# Antibody Fv variants against a Fusobacterium GDSL-like lipase/acylhydrolase

The target is a GDSL-like lipase/acylhydrolase from Fusobacterium: MYKVIMLGDSLINWNYKSSYINYGKNGYMTRDVLWLLDENKEIYGDIGILLVGVNDFFANMEFEKSKNYYAEIVKELEKRVKEIILISLLPTDKEIVNRKIELFNKWIKKNYSKNFLNLYLYFIDINLKMRVEYTTDGIHLNNKGYDLFNEILNKKVLELTLY

Starting Fv (chains numbered sequentially, with H: for heavy, L: for light and no prefix for target residues): VH: QVQLVQSGAEVKKPGASVKVSCKASGYTFTTGYIHWVRQAPGQGLEWMGYILPYNGDTKYAQNFQDRVTMTRDTSISTAYMELSRLRSDDTAVYYCARISIYFAEIGFAYWGQGTTVTVSS VL: DIVMSQSPSSLSASVGDRVTITCKSSQSLLWDFLELNILAWYQQKPGKSPKLLIYWGSSLASGVPDRFSGSGSGTDFTLTISSLQPEDFATYYCQQFRNGITFGQGTKLEIK

Predicted starting complex, target first:
Amino acid sequence: MYKVIMLGDSLINWNYKSSYINYGKNGYMTRDVLWLLDENKEIYGDIGILLVGVNDFFANMEFEKSKNYYAEIVKELEKRVKEIILISLLPTDKEIVNRKIELFNKWIKKNYSKNFLNLYLYFIDINLKMRVEYTTDGIHLNNKGYDLFNEILNKKVLELTLY
Amino acid sequence: QVQLVQSGAEVKKPGASVKVSCKASGYTFTTGYIHWVRQAPGQGLEWMGYILPYNGDTKYAQNFQDRVTMTRDTSISTAYMELSRLRSDDTAVYYCARISIYFAEIGFAYWGQGTTVTVSS
Amino acid sequence: DIVMSQSPSSLSASVGDRVTITCKSSQSLLWDFLELNILAWYQQKPGKSPKLLIYWGSSLASGVPDRFSGSGSGTDFTLTISSLQPEDFATYYCQQFRNGITFGQGTKLEIK
């Protein structure tokens, strides 16, 4: 039986329709996920899923610090799980935040291309912002948004369990 | 089936205003932007702006910023475009449009039938 | 604003011909993060609303025949009709949505 764990912020925390083990916490930044892993050595599994980083941008964390914390999380997950899924940050309704998200996603893709799961294009509108039908407030997903999110994520998890 | 049905043709004098309606059906009206695009006789397509029916947020193309107002009435699933201080070069077919309801298909897949507005002295 | 320039302005062709229409943008439409071009193509027949053909530069819209294809990247894009059919005589527009929304001036495809 495969043990699948999820780490991240409110986007992970509120994914109540997923059957995966959920370590998401509202408001978590990259440094908080790293702290959680450092403080909880019993967190382990076969597949680790990570979605975190947008709160770093809302808090105006330096981009290099965000990258460093993210890299430390990945290094720690490599010790704890057999396979890692790094979910792209999703678009928001705020253009300026989305520019930072794009740069961060580009960095994740460049450095972790094997593990990167890009959900970004599924959630955008022609104005390049989060599609209203998938969100409650321009940042968080509604039920339709999580149905789409989980459809794509579950397909990826299944692929990894087929060796 | 998604449909956008527009109000009928209008003839106006210079200096007047016109208000074109676009009634949506086949989807939840509040979940998608309604865009407005016009086409002068024998010419190409010109984007005018959009409205988000959920909250009324708008964005207008620079050329129309001071003359266009986009509104909606969610109770009848209808968007409106009003163009004021009309000139003869505002003579055009006015379309409403929205993107596809299918995932990742982000071009204008649904268009109204067009509303001909003629501005003549 | 990003300027979209189409070539040619008009074109005469026969049923069965291979037809190409080009579109150039004043700025790159390549979204390097997604490796997608922020460009669409439309067909418009006289008296009718535009019909979406291609999105993301090369993705075929639902219900569009596979004789239509989009190619190119960055600033240079091509719409190809591999074997022209009678119903393909129309005006074709490219459209960018990377920064605002602008259309090309159109290419009229006429029967020879």

Every structure and outcome here is a computational prediction, untested by experiment.

1. H:Y102P replaces a CDR-H3 tyrosine that only grazes target R131. The design underperforms the starting Fv by a wide margin in silico, and it has no reliable pose. With so little side-chain contact to lose, the likely problem is the backbone, since proline restricts the loop's shape and removes an amide hydrogen. The starting Fv remains the parent, the best design so far and the base for the next mutation.

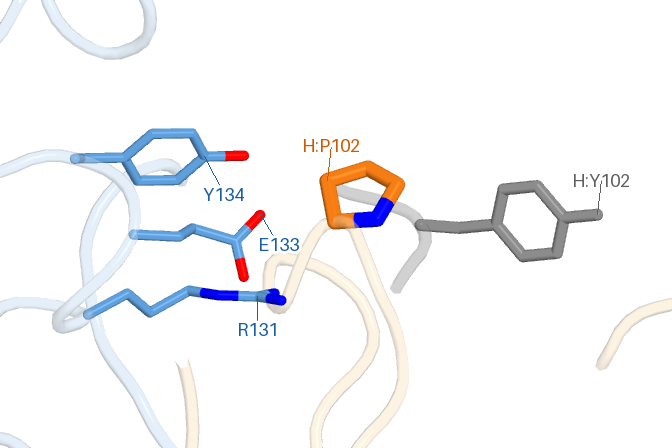
H:Y102P laid onto the parent's pose near R131, E133 and Y134, with the old side chain gray, the new one orange and target residues blue. These views use one predicted model apiece and draw its polar contacts as dashes; the text follows the consensus of the predictions, so the two can differ.

2. H:T31S and L:D32N come together. In the parent, the CDR-H1 threonine rests against E133 and the CDR-L1 aspartate forms a salt bridge with K106. The pair comes out behind in the prediction and is dropped. The serine still meets E133 and adds a backbone-to-backbone hydrogen bond with it, while the asparagine hardly reaches K106. Losing the charge pair may matter, but neither mutation is tested alone.

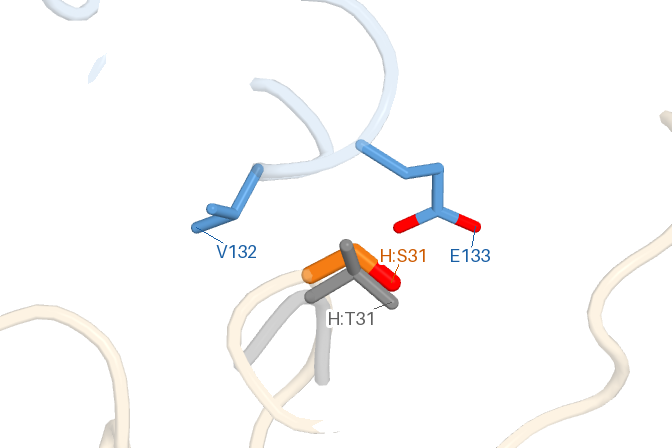
H:T31S beside target V132 and E133.

3. L:F33E puts a carboxylate in place of a CDR-L1 ring that lies against N105, K106, F116, N118 and Y120, with its backbone hydrogen-bonded to K109. This is expected to reduce affinity sharply. The glutamate sits against E102, L103 and K106, away from the target's aromatic residues. Lost ring packing is the probable cause, perhaps made worse by repulsion from E102.

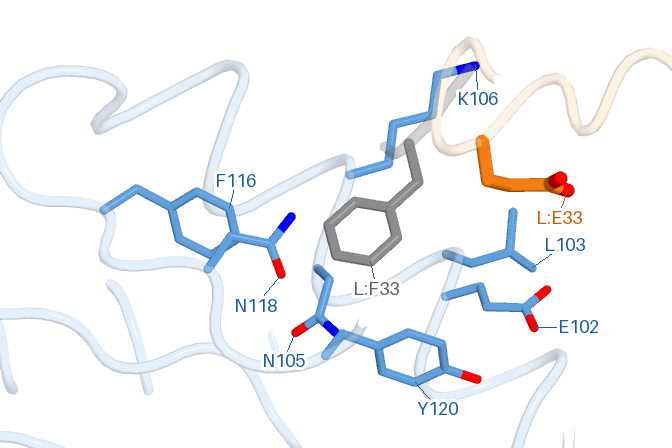
L:F33E among target E102, L103, N105, K106, F116, N118 and Y120.

4. H:T31P changes the threonine that contacts E133, this time alone. The design underperforms the parent in silico. Proline touches both V132 and E133, so the contacts do not explain the loss, although a stiffer backbone could suit CDR-H1 poorly.

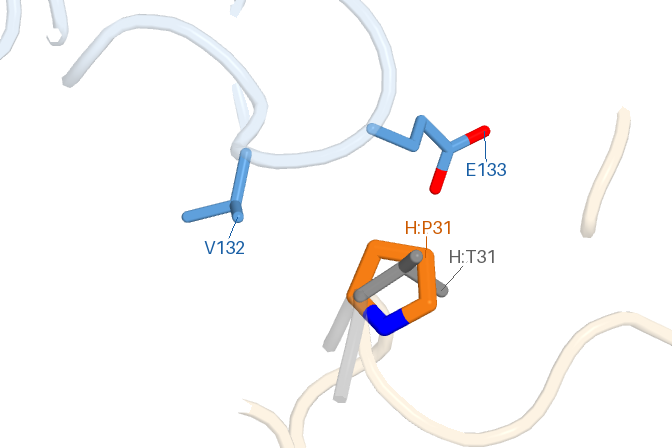
H:T31P with target V132 and E133.

5. L:F33P exchanges the phenylalanine lying against F116, Y120 and their neighbours for a small aliphatic ring. In the prediction it comes out far behind, and the Fv cannot be placed with confidence. Proline lacks the reach and flat face of phenylalanine, so it probably cannot cover the same patch. It may also distort CDR-L1.

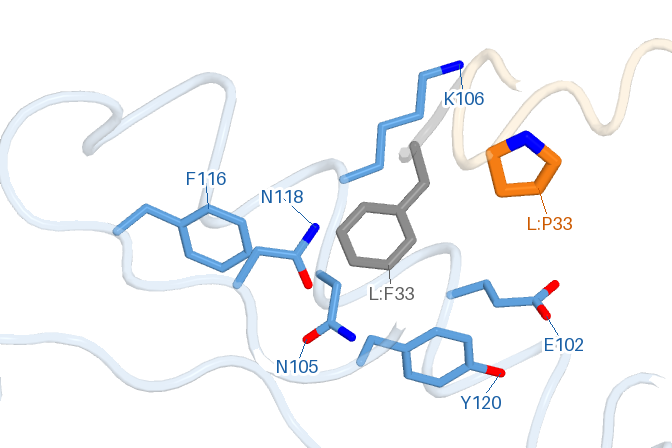
L:F33P with target E102, N105, K106, F116, N118 and Y120.

6. H:Y50G removes a CDR-H2 side chain that makes only glancing contact with N127. A large reduction in affinity is expected, and no dependable pose emerges. That faint contact is unlikely to account for so much. More plausibly, the tyrosine's bulk supports the antibody's own loops, whereas glycine leaves a gap and a looser backbone.

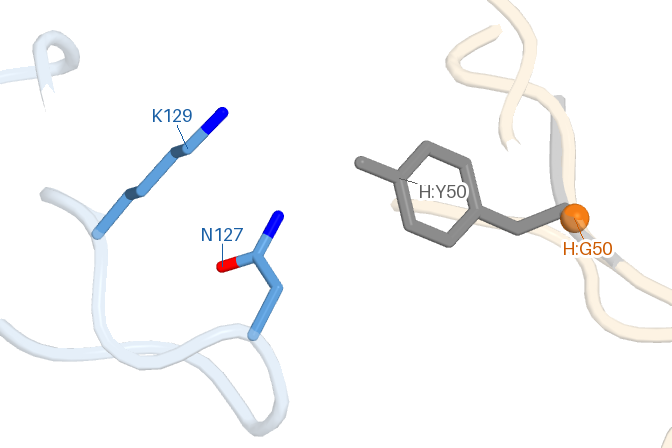
H:Y50G overlaid on the parent's pose, near target N127 and K129.

7. L:W31H shrinks a CDR-L1 tryptophan that hydrogen-bonds to E102 and lies against E102, Y120, I124 and L128. The design outperforms the parent in silico and takes its place. Histidine keeps the bond and the packing with E102 but gives up the rest. The L:D32 salt bridge to K106 and the H:Y33 contact with V132 also disappear. A compact polar ring may serve E102 while fitting more easily, though the contacts alone do not explain the gain.

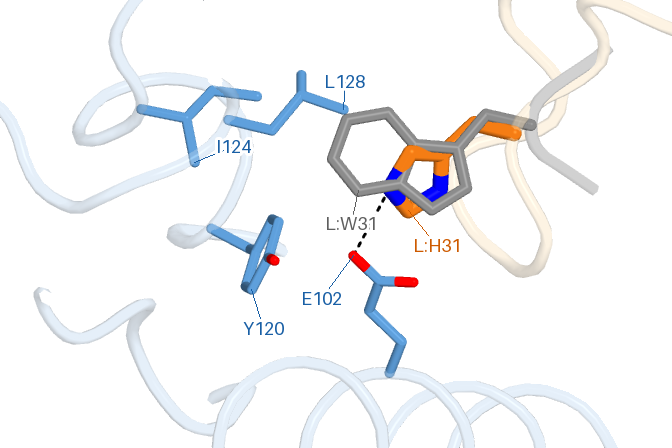
L:W31H beside target E102, Y120, I124 and L128.

8. H:G107L, made on the parent that now carries L:W31H, adds a side chain to a CDR-H3 glycine that just brushes I126. It falls far behind in the prediction. There is no trustworthy pose to inspect, but leucine may lack room here, or the loop may need backbone angles that glycine adopts more readily.

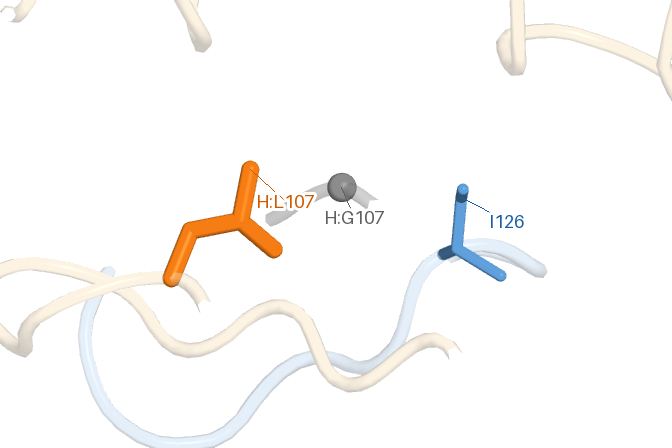
H:G107L laid onto the parent's pose next to target I126.

9. H:Y33A truncates a CDR-H1 tyrosine that sits against D125 and N127 and hydrogen-bonds to the latter. The mutation is expected to reduce affinity. Alanine makes no lasting contact, and the surroundings shift: H:Y50 bonds to N127 and H:Y54 meets V132, while H:Y102 loses its backbone bond to R131 and H:I106 leaves I124. The new contacts apparently cannot replace a side chain that supplies both packing and a hydrogen bond.

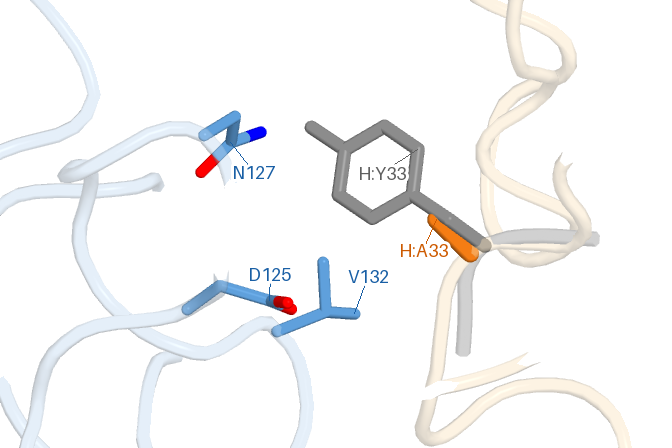
H:Y33A with target D125, N127 and V132.

10. L:F33T places a small polar residue where the parent's ring contacts E102, N105, K106, F116 and Y120, and where the backbone bonds to K109. It underperforms heavily in silico. Threonine touches E102 and L103 and hydrogen-bonds to E102, while L:H31 loses its own bond to that glutamate. The heavy chain also loses some contact with N127 and R131. Taken with the glutamate and proline results, this suggests that the patch needs a large aromatic surface.

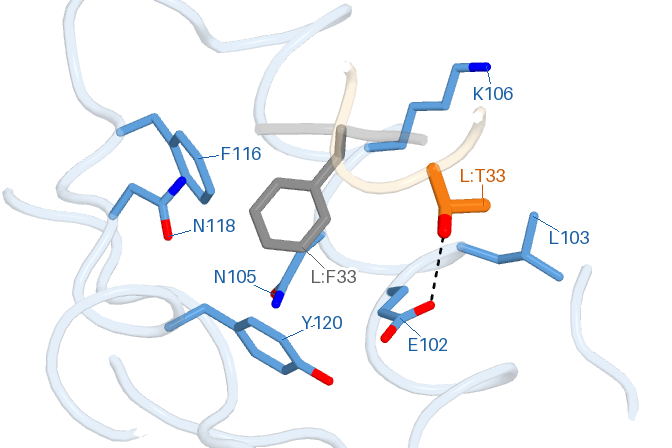
L:F33T among target E102, L103, N105, K106, F116, N118 and Y120.

11. L:H31A removes the imidazole that rests on E102 and hydrogen-bonds to it. The prediction puts this design far behind the parent. Alanine has no stable contact with the target. Elsewhere H:T31 and H:F103 gain backbone bonds to E133 and R131, and H:Y33 regains V132, without making up the difference. Tryptophan and histidine both engage E102, which seems to be this position's main job.

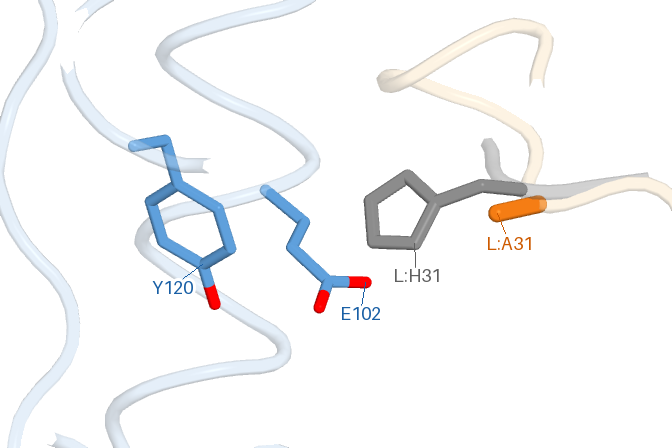
L:H31A near target E102 and Y120.

12. H:I106V trims one carbon from a CDR-H3 isoleucine that lies along I124, D125 and I126. This is expected to enhance affinity, and the design becomes the parent. Valine contacts just I126, while H:Y33 picks up V132. The shorter branched side chain may let the heavy chain settle more comfortably against this target loop while keeping I126 covered.

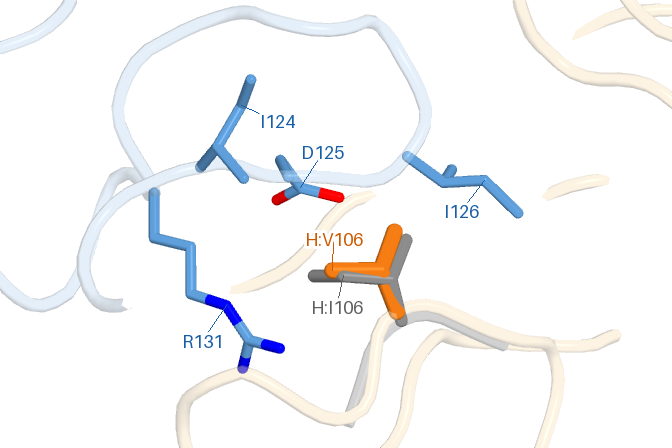
H:I106V beside target I124, D125, I126 and R131.

13. H:Y50F and H:Y102W swap two tyrosines for other aromatics. The first lightly touches N127 and K129, and the second bonds to R131 through its backbone. The result is about level in silico, so the parent stays. Phenylalanine has no persistent target contact, and tryptophan keeps the backbone bond. Among other shifts, L:F33 gains N118 while H:Y33 loses V132. Neither hydroxyl looks essential, although opposing effects could cancel.

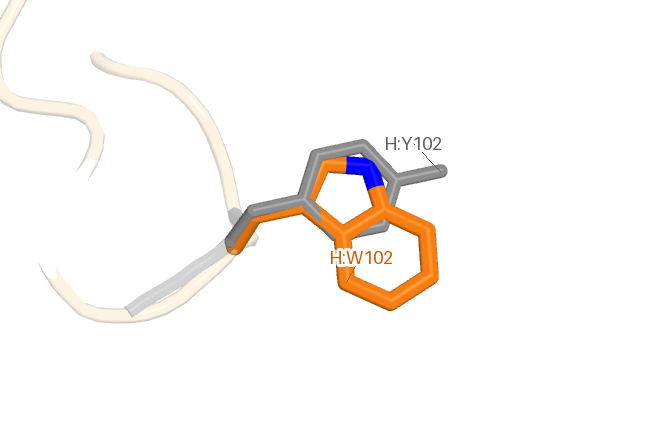
H:Y102W, with no target residue close enough to be drawn.

14. H:Y54R and H:F103P alter a CDR-H2 tyrosine with no regular target contact and a CDR-H3 phenylalanine that leans on Y122 and L148. Together they come out ahead in the prediction, and both are carried forward. Arginine reaches V132, proline keeps the contacts with Y122 and L148, and H:Y33 stops packing against N127. Proline might steady the loop while still offering a nonpolar surface, or the added V132 contact might help. This design cannot separate the two.

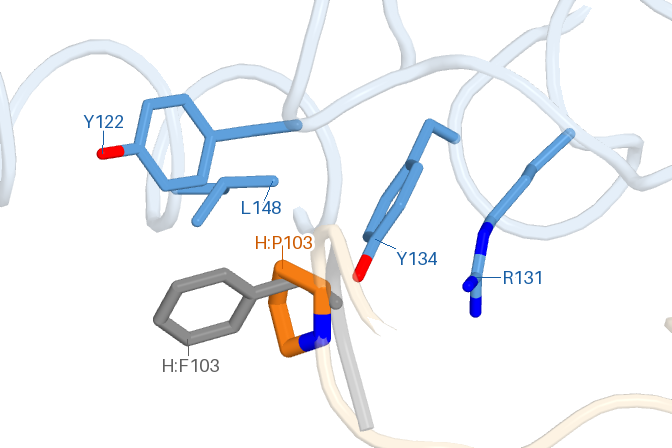
H:F103P with target Y122, R131, Y134 and L148.

15. H:T31D introduces a negative charge where threonine touches E133 and shares a backbone hydrogen bond with it. Predicted affinity is essentially unchanged, and the parent is kept. Aspartate forms a salt bridge with K144 but also sits close to the like-charged E133, so attraction and repulsion may offset each other. The backbone bond to E133 goes, as does the one from L:F33 to K109, while H:R54 gains a bond to the T135 backbone.

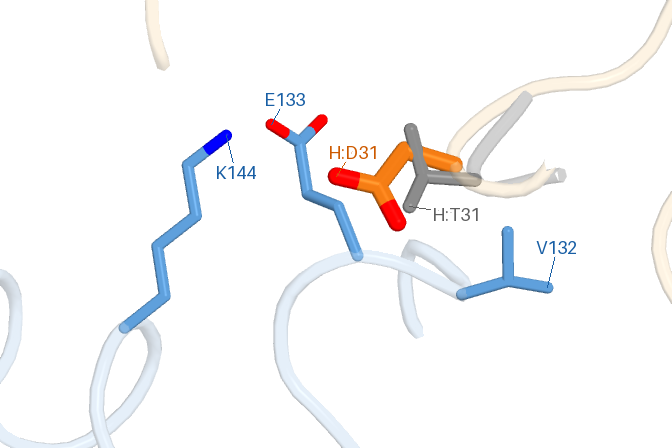
H:T31D near target V132, E133 and K144.

16. H:Y102K and L:F97T replace the tyrosine whose backbone bonds to R131 and a CDR-L3 phenylalanine that covers I126 and L128. The combination underperforms in silico. Lysine preserves the backbone bond, but threonine reaches only I126. L:L36 and L:W56 lose L121 and L:I101 loses I126, although L:I38 meets L128 and L:D32 pairs with K106 again. Thinner hydrophobic packing is a plausible cause, but so is a positive charge near R131.

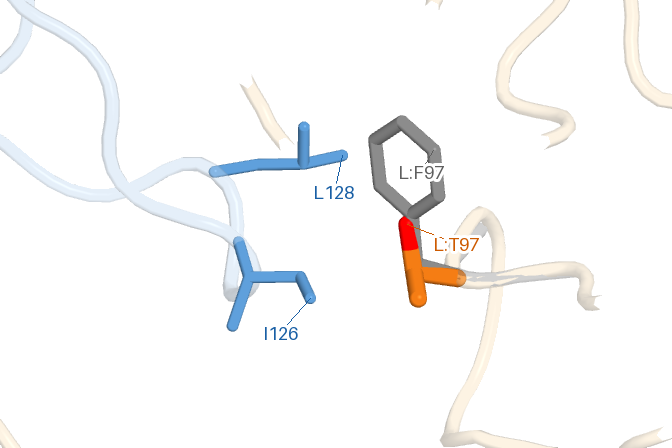
L:F97T beside target I126 and L128.

17. H:Y50L and H:R54A change two CDR-H2 residues, the tyrosine that skims N127 and the arginine that contacts V132. The design roughly ties with the parent in the prediction and is not carried forward. Neither new side chain holds a target contact, while L:I38 gains L128. Leucine seems to provide the bulk that glycine lacks at H:50. The arginine looks dispensable, which hints at H:F103P as the useful mutation in design 14 without isolating it.

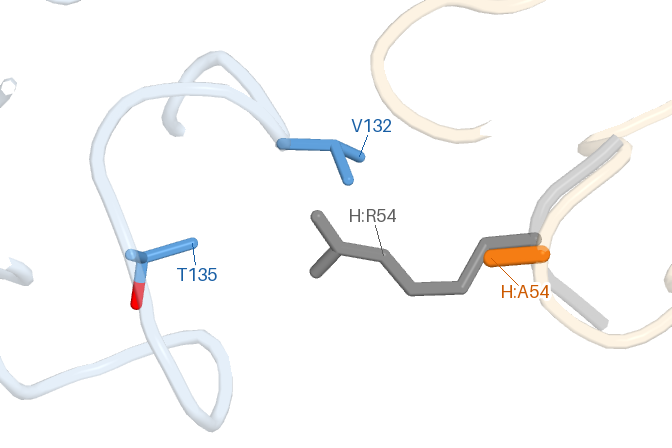
H:R54A near target V132 and T135.

The best overall is design 14, which carries L:W31H, H:I106V, H:Y54R and H:F103P. It far outperforms the starting Fv in silico, and its interface is predicted with confidence.

Its sequence is: VH: QVQLVQSGAEVKKPGASVKVSCKASGYTFTTGYIHWVRQAPGQGLEWMGYILPRNGDTKYAQNFQDRVTMTRDTSISTAYMELSRLRSDDTAVYYCARISIYPAEVGFAYWGQGTTVTVSS VL: DIVMSQSPSSLSASVGDRVTITCKSSQSLLHDFLELNILAWYQQKPGKSPKLLIYWGSSLASGVPDRFSGSGSGTDFTLTISSLQPEDFATYYCQQFRNGITFGQGTKLEIK

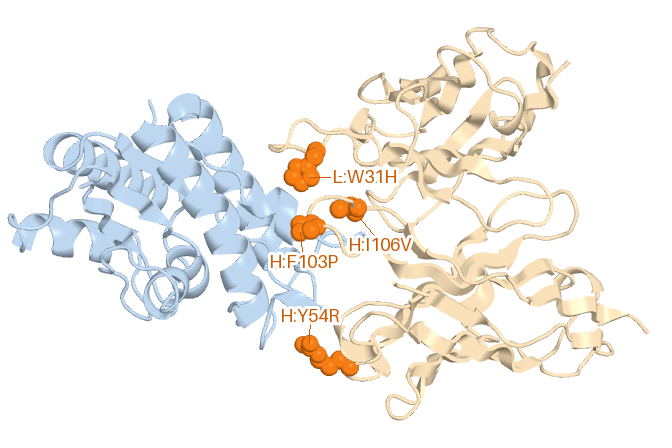
The whole final complex, with the target pale blue, the binder pale orange and side chains that differ from the start as orange spheres.

On the light chain, the predictions favor phenylalanine at L:33, spread across E102, N105, K106, F116 and Y120. At L:31 they favor a side chain that can hydrogen-bond to E102, with histidine preferred over tryptophan, although the final model shows only packing there. L:E35 pairs with K109, but that position is never varied.

The target stretch from L121 to L128 is met mostly by hydrophobic side chains. H:I99, H:V106, H:F108, L:F97 and L:I101 gather around I126, with valine preferred over isoleucine at H:106, while L:L34, L:L36 and L:W56 cover L121. H:P103 fits against Y122 and L148. Tyrosine is favored at H:33, where it bonds to N127. R131 is held largely by the CDR-H3 backbone, so that loop's shape probably matters as much as its side chains.

The predictions argue against small or charged replacements at L:33, alanine at L:31 or H:33, proline at H:31 or H:102, glycine at H:50 and a bulky residue like leucine at H:107. There appears to be more freedom at H:54, and among large hydrophobic residues at H:50. Several of the largest predicted losses come at positions that scarcely touch the target, so a sparse contact does not make a position safe to mutate.